# Mutations in an antibody Fv against a bacterial SET domain-containing protein

Target, a bacterial SET domain-containing protein: MFLVPTYVAQSAIHGLGVFAAAPIAEGTPIWRFEPAIDKVVPEAVVAALPEVPRRFFETYAYLSPDFPGGYVLNGDDARFLNHDDDPNTDNSGPVTLAARDIAAGEEITCDYLVCCIEERDGPLARRLEPAES

Starting Fv, with heavy (HC) and light (LC) chains each numbered sequentially: VH: EVQLVESGGGLVQPGRSLRLSCAASGFSIFYESMNWVRQAPGKGLEWVSGIERFSDISSYADSVQGRFTISRDNGKNSLYLQMNSLRAEDTALYFCAKLFDIKGELFFADVWGQGTMVTVSS VL: QSELTQPRSVSGSPGQSVTISCTGSSSDIGRGRSIHWYQQHPGKAPKLLISGNKRRQSGVPDRFSGSKSGNTASLTISGLQAEDEADYYCQSDKGGGGSVVFGTGTDVTVL

Predicted complex (target, then binder):
Amino acid sequence: MFLVPTYVAQSAIHGLGVFAAAPIAEGTPIWRFEPAIDKVVPEAVVAALPEVPRRFFETYAYLSPDFPGGYVLNGDDARFLNHDDDPNTDNSGPVTLAARDIAAGEEITCDYLVCCIEERDGPLARRLEPAES
Amino acid sequence: EVQLVESGGGLVQPGRSLRLSCAASGFSIFYESMNWVRQAPGKGLEWVSGIERFSDISSYADSVQGRFTISRDNGKNSLYLQMNSLRAEDTALYFCAKLFDIKGELFFADVWGQGTMVTVSS
Amino acid sequence: QSELTQPRSVSGSPGQSVTISCTGSSSDIGRGRSIHWYQQHPGKAPKLLISGNKRRQSGVPDRFSGSKSGNTASLTISGLQAEDEADYYCQSDKGGGGSVVFGTGTDVTVL
Repeated sequence: MFLVPTYVAQSAIHGLGVFAAAPIAEGTPIWRFEPAIDKVVPEAVVAALPEVPRRFFETYAYLSPDFPGGYVLNGDDARFLNHDDDPNTDNSGPVTLAARDIAAGEEITCDYLVCCIEERDGPLARRLEPAES
Repeated sequence: EVQLVESGGGLVQPGRSLRLSCAASGFSIFYESMNWVRQAPGKGLEWVSGIERFSDISSYADSVQGRFTISRDNGKNSLYLQMNSLRAEDTALYFCAKLFDIKGELFFADVWGQGTMVTVSS
Repeated sequence: QSELTQPRSVSGSPGQSVTISCTGSSSDIGRGRSIHWYQQHPGKAPKLLISGNKRRQSGVPDRFSGSKSGNTASLTISGLQAEDEADYYCQSDKGGGGSVVFGTGTDVTVL
């Protein structure tokens, strides 16, 4: 769930993106997982959906070691956050923070490889890890 | 083990057709972005085609658009490439690859097969 | 359409450092785009070496490092060893056609 004012517009990076509606100071909380609007959907449940909603999960949902129960789907505009290897956010903790001052109209980005990868020696292997007995 | 094994390569004449297969084990291809990458003798890697996870939506390199068709059979856990109207420039080693897909924005090939050779010659 | 340019070849003596460049358009390699690196020994399949510009895969020695600045990504091999003699490819994420783009490839020779 976004904690700051944002808007969605065309991105220079990829498709649609999320932009700051007002200036954001370094260290400001930007985003936090909120169970009231954000979901974790088991992989088997996603697989059983019709094709159109499965494509939606391909585009907007991700796997994360913080949420090992399935695909994380943001319930707000956070689903449009784009990847940047030099992002203006710090998503290494449970709350995503502004990594520097972000100007109004600047695209807000995060590093997907910090928050959004679940792996064991490779991204796929961790998703296939057997349950502990 | 996570593994990809290609088959169906061979020698064919120009204008003919060939179908490549890729058998996957250790994971379900339905959950993954599955792709074909080729390498002409002494040349570099060229992405050929991909099929999206969770769907049958496919994409193709300009050089093969309209001639090649990617498909999969989730029940057999196998990926296919139907190659029609083959040309000499399609001569290559064809690799099956699993590309890890993060929200349709990051794609990298973390699993590769060993390849199957296609030779198009008169 | 999209193309990632690498030097055709680089060479170094054992223990030296070599750097492989990968250059492309802003839409292929610019801000927000990630570059991935593959190693391919003769007669073998490619192997993922680095993802996300700089993230080494499991089992990849720390003498391999990656970086990106502007429209150029770099793979550096420090302390070059005979086993590093191979072809190296950069790769960008999806371009504007839904296609994946590989670099032209670089042959690394250990003298």

All structures and binding effects described here are model predictions, and experiments might show something different.

## Design 1: HC E32W + D56Y + K103L and LC R31K

Predicted binding is greatly reduced by these four mutations, and the starting Fv remains the running best. Originally, HC K103 lies against target Y60, Y62 and Y112 and hydrogen-bonds to the R79 backbone, a bond that a leucine side chain cannot make. HC E32 contacts target L124, HC D56 grazes E51, and LC R31 forms a salt bridge with D84. The mutant cannot be placed reliably, so the lysine's bond is only one possible cause.

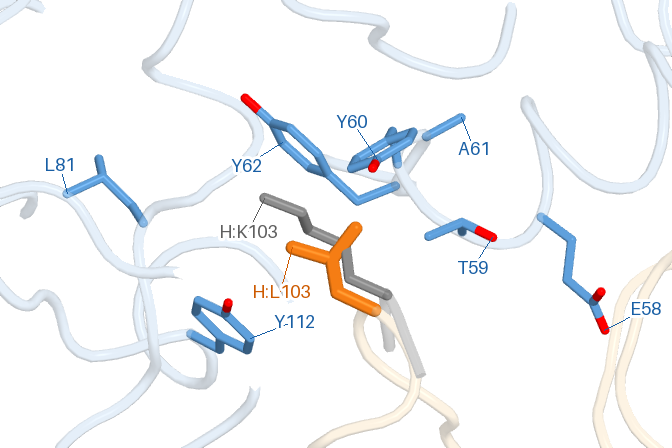
HC K103L near target Y60, Y62 and Y112, with the old side chain in gray, the new one in orange and target residues in blue. In every panel, a dashed line is a polar contact in that particular model; a bond that most other predictions lack is treated as absent in the text.

## Design 2: HC S55K and LC G52K

Computed binding goes down sharply with the two lysines, and neither is kept. HC S55 rests against target E51, while LC G52 only brushes target L113. No dependable complex emerges for the mutant. Long, charged side chains may be hard to accommodate in place of such small residues, even with an acidic neighbour.

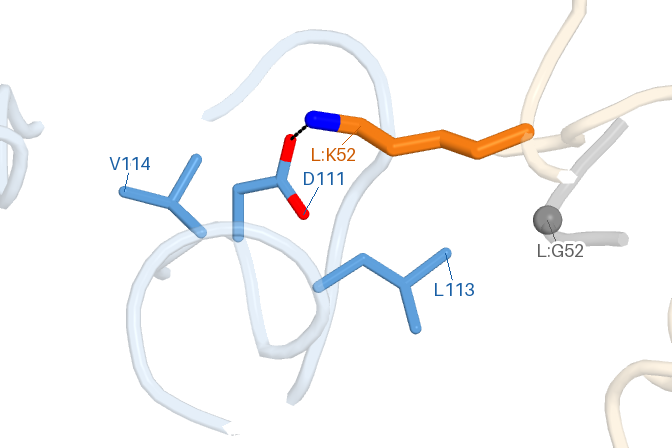
LC G52K beside target D111, L113 and V114.

## Design 3: HC Y31F + G104K

HC Y31F + G104K is expected to enhance affinity and becomes the running best. HC F31 keeps the tyrosine's contacts with target E43 and A47, suggesting that the hydroxyl is dispensable. Where HC G104 scarcely reaches target E58, lysine lies along both E58 and T59. HC S55 also gains contact with target R55, and the LC G32 backbone bonds to target D85. Filling the space beside E58 plausibly helps, although neither mutation is tested alone.

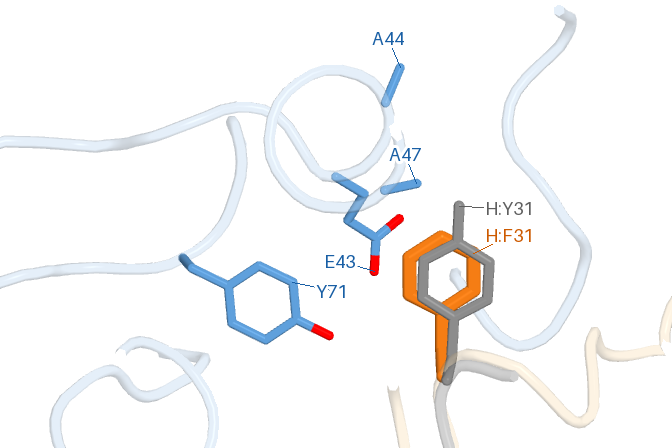
HC Y31F with target E43, A44, A47 and Y71.

## Design 4: HC F27N + F31L + E52Y + L106A

This combination greatly reduces predicted binding and is discarded. In the running best, HC L106 sits against target H83, Y112 and L113, and HC F31 covers E43 and A47. HC F27 is peripheral, and HC E52 lies close to the like-charged target E58. The mutant's placement is uncertain, but shrinking the hydrophobic side chains may cost more than relieving that repulsion could return.

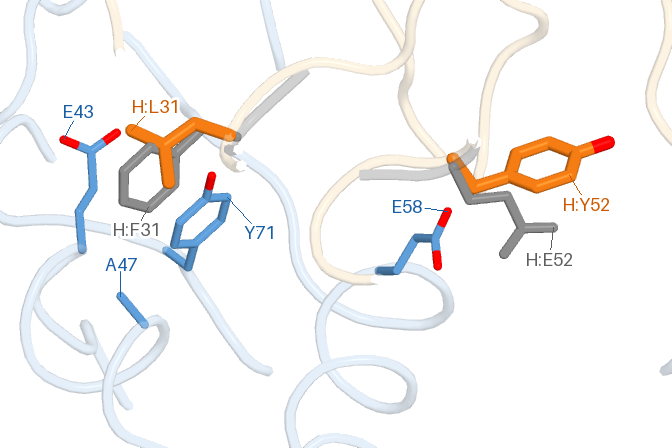
HC F31L + E52Y, superimposed on the earlier pose, near target E43, A47 and E58.

## Design 5: HC F54R + I102L

With HC F54R + I102L, computed binding falls steeply, so the running best stands. HC F54 nestles among target V46, R54, E58 and Y71, and HC I102 meets Y112 and C116. Arginine would bring positive charge next to target R54, while leucine would alter the branching against Y112. Either could be disruptive, but there is no trustworthy mutant pose to distinguish them.

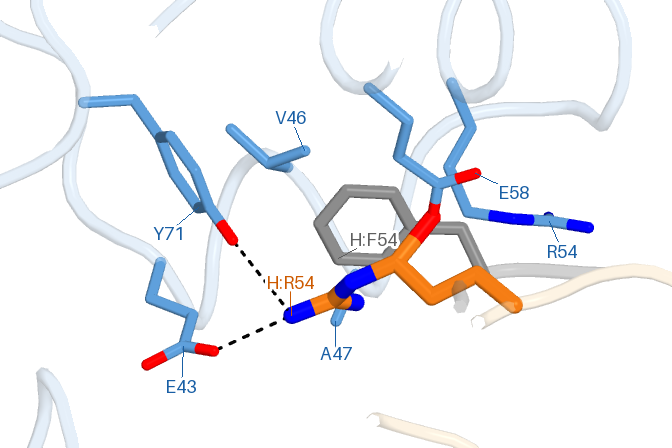
HC F54R among target V46, R54, E58 and Y71.

## Design 6: HC G26Y + E32F + F54Q + I102N

These mutations are expected to reduce affinity substantially and are dropped. HC G26 and E32 have no persistent target contacts in the running best, whereas HC F54 and I102 supply nonpolar surface against target Y71 and Y112, respectively. Replacing both with polar amides is a likely cause, though the mutant yields no reliable structure to confirm it.

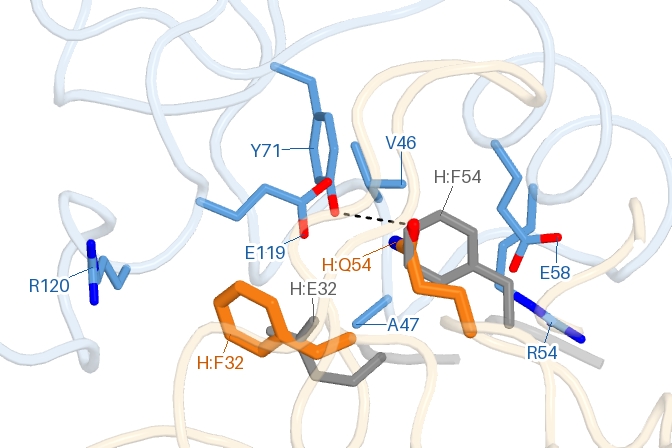
HC F54Q + E32F with target V46, R54, Y71, E119 and R120.

## Design 7: HC R53K + D101S + K104L and LC R55K

Predicted binding is reduced with this set, and design 3 remains the running best. HC K53 still touches target E58 but lacks the arginine's hydrogen bond to its backbone. HC D101S removes a negative charge near E58, and HC L104 preserves contact with E58 and T59. LC R55K exchanges a salt bridge with target D111 for a bond to the L113 backbone.

The Fv also shifts, gaining contact between LC R31 and target I13 but breaking the salt bridge from LC K68 to target D85. The polar losses may outweigh the gains.

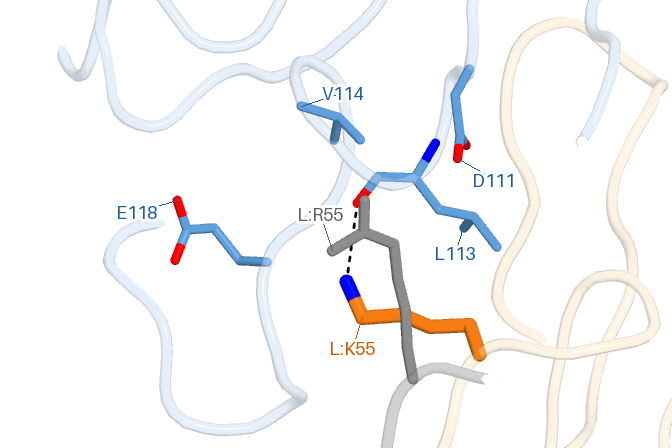
LC R55K near target D111, L113 and V114.

## Design 8: HC E105R and LC R33K

Computed binding goes up with this pair, and both mutations are carried forward. HC E105 hydrogen-bonds to target Y112 and the H83 backbone; arginine bonds to H14, N82 and Y112. Its reach and multiple donors appear to suit this polar patch. LC residue 33 makes only glancing contact before and after, so HC R105 is the likelier contributor, though it is not isolated. As the pose adjusts, LC R31 meets target I13, and the LC salt bridges to target D84 and D85 are lost.

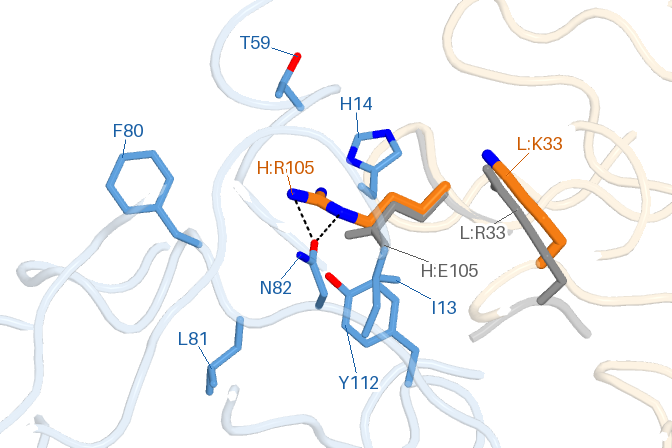
HC E105R and LC R33K with target I13, H14, N82 and Y112.

## Design 9: HC S28L + R105N + F108M and LC S34Y

A large drop in predicted binding follows these mutations, and none is retained. Asparagine is probably too short to reproduce the bonds of HC R105, and methionine removes the HC F108 ring from target L113 and I117. LC S34Y adds bulk near target H83, while HC S28 has no lasting contact to lose. Without a credible mutant complex, these explanations remain tentative.

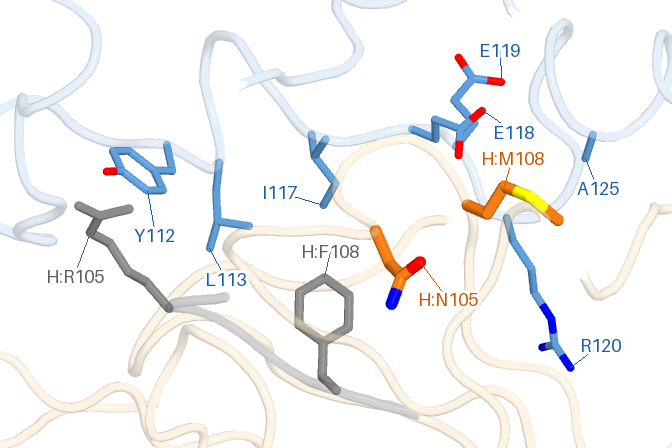
HC R105N + F108M, overlaid on the earlier pose, with target Y112, L113 and I117.

## Design 10: HC F54D + I57E + K104Y and LC R31W

Computed binding is far lower with these four mutations, leaving design 8 as the running best. HC F54D puts a carboxylate where the ring meets target V46, F57, Y71 and the acidic E58, probably a poor match. The others alter HC I57 against target R55, HC K104 against E58 and T59, and LC R31 against I13. The new contacts cannot be modelled with confidence.

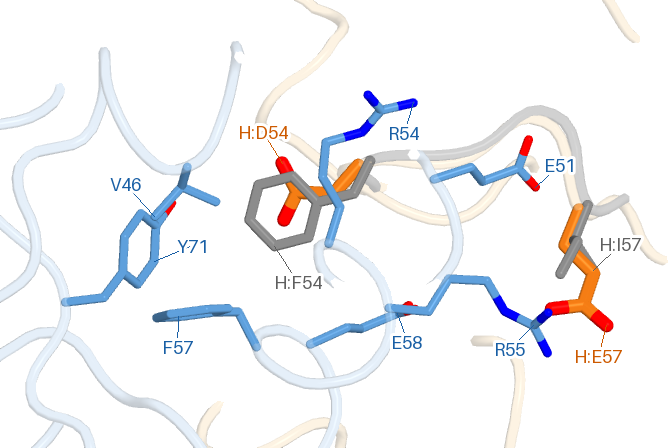
HC F54D + I57E, placed on the earlier pose, near target R54, R55, E58 and Y71.

## Design 11: HC F100N + I102V + R105W and LC S51F

This set is expected to reduce affinity markedly and is not adopted. HC W105 lies against target H83, Y112 and L113 but makes none of the arginine's hydrogen bonds. HC V102 loses the isoleucine's contacts with target Y112 and C116, HC N100 leaves I117, and LC F51 finds no stable partner. The shifted Fv gains salt bridges to target R127 and D84, which apparently do not compensate.

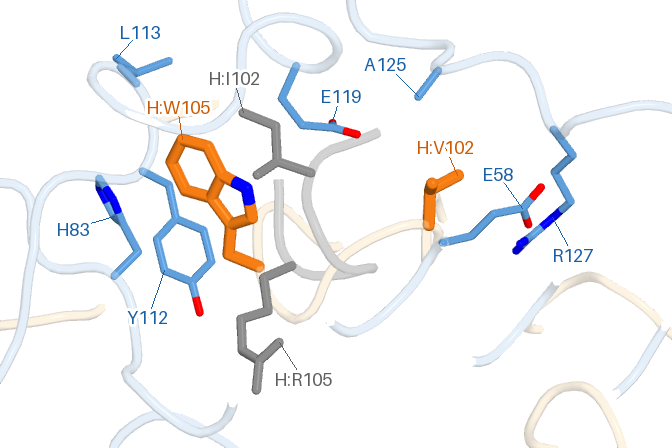
HC R105W + I102V with target E58, H83, Y112, L113 and R127.

## Design 12: HC E52R + K103W

Predicted binding is strongly reduced by HC E52R + K103W, and the pair is set aside. HC R52 turns a repulsion with target E58 into a salt bridge. HC W103 stays against target Y60, Y62 and Y112, bonding to the backbone of Y60 instead of R79. These contacts look reasonable and do not readily explain the loss. The bulky indole may contribute to the accompanying shift, in which HC F108 leaves target L113.

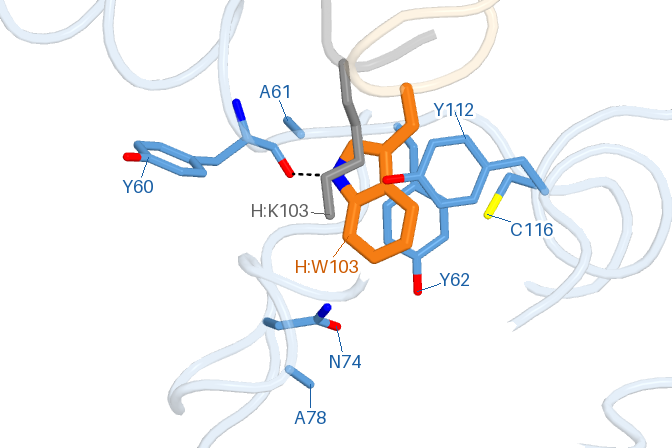
HC K103W among target Y60, Y62, A78 and Y112.

## Design 13: HC F54L + D56G + K104L and LC R55K

Predicted binding is improved, and all four mutations enter the running best. HC L54 gives up the ring's contacts with target V46 and F57 but retains R54, E58 and Y71, including its backbone bond to target R54. HC L104 covers target E58 and T59 as lysine does. HC G56 loses a marginal contact with target E51, and LC K55 leaves L113 and merely skims I117.

In the adjusted pose, HC S55 hydrogen-bonds to target E58 and LC R31 regains its salt bridge with D84. HC K104L and LC R55K also occur in the unsuccessful design 7, so the gain probably depends on the other mutations or the changed background.

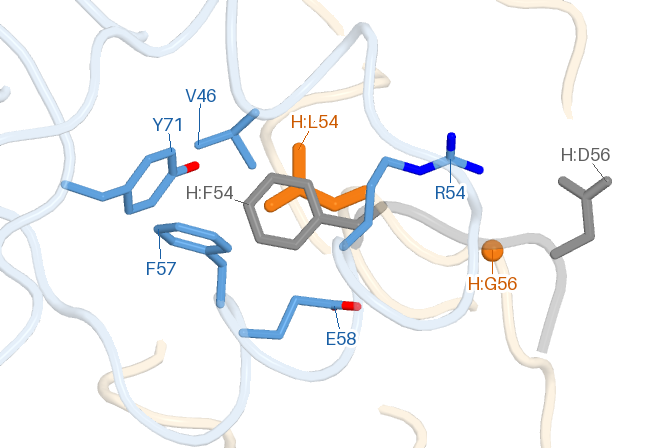
HC F54L + D56G near target V46, R54, F57, E58 and Y71.

## Design 14: HC S28M + R105S

HC S28M + R105S sends computed binding down sharply and is rejected. HC M28 creates contacts with target L128 and P130, including a bond between its backbone and that of L128. HC S105, however, loses the bonds to target H14 and N82 and hardly reaches Y112. The backbone bond from HC S55 to target E58 also disappears. The new contacts seem unable to replace what arginine provides.

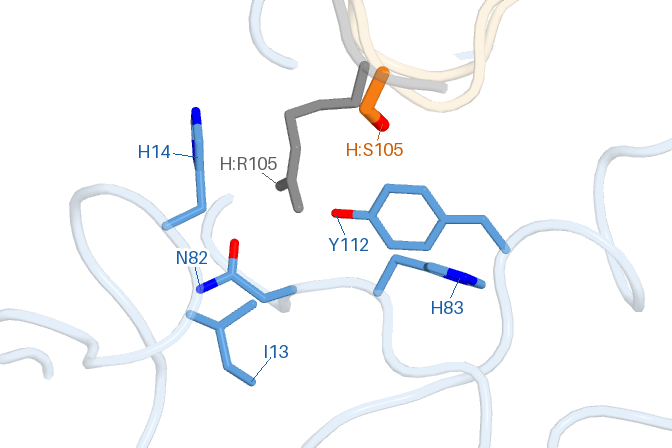
HC R105S beside target H14, N82, H83 and Y112.

## Design 15: HC R105N and LC G32V

The pair is expected to reduce affinity, so the running best is unchanged. HC N105 bonds to target N82 and the H83 backbone but loses H14, while LC V32 only brushes D85. The Fv moves, drawing HC F31 from target E43 and A47 toward E51 and R55. Both the missing H14 interaction and this displacement may contribute.

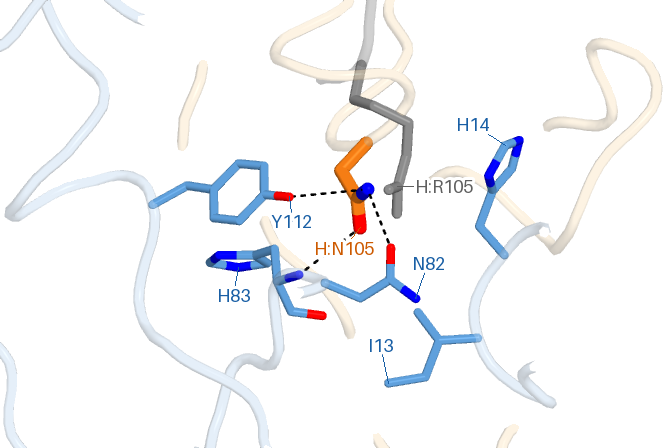
HC R105N with target I13, H14, N82 and H83.

## Final design: HC Y31F + F54L + D56G + G104L + E105R and LC R33K + R55K

Design 13 is the best overall, with a confidently modelled interface and predicted binding far above that of the starting Fv.

Its sequence is: VH: EVQLVESGGGLVQPGRSLRLSCAASGFSIFFESMNWVRQAPGKGLEWVSGIERLSGISSYADSVQGRFTISRDNGKNSLYLQMNSLRAEDTALYFCAKLFDIKLRLFFADVWGQGTMVTVSS VL: QSELTQPRSVSGSPGQSVTISCTGSSSDIGRGKSIHWYQQHPGKAPKLLISGNKKRQSGVPDRFSGSKSGNTASLTISGLQAEDEADYYCQSDKGGGGSVVFGTGTDVTVL

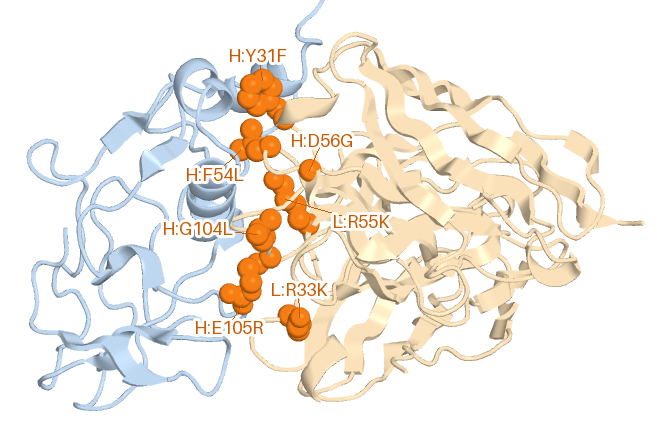
The final complex, with the target in pale blue, the Fv in pale orange and side chains that differ from the start as orange spheres.

The predictions favor an interface carried mainly by the second and third HC binding loops, although every preference is inferred from combined mutations. In the third loop, they favor HC I102 and L106 against target Y112 and L113, HC K103 bonding to the R79 backbone, and HC R105 reaching both H14 and N82. At HC 104, either leucine or lysine covers target E58 and T59, suggesting that aliphatic surface matters more than charge.

In the second loop, they favor hydrophobic leucine or phenylalanine at HC 54 against target Y71, flanked by HC R53 and a small, polar HC S55 at target E58. Aromatic HC F30 and F31 add contact around target A47, while LC R31, S34, N53 and K68 offer charges and hydrogen bonds to target H83, D84 and D85.

The predictions disfavor polar or charged residues at HC 54, replacement of HC I102 or K103, and short or aromatic residues at HC 105. They also weigh against giving up these central interactions for an extra salt bridge or a contact elsewhere.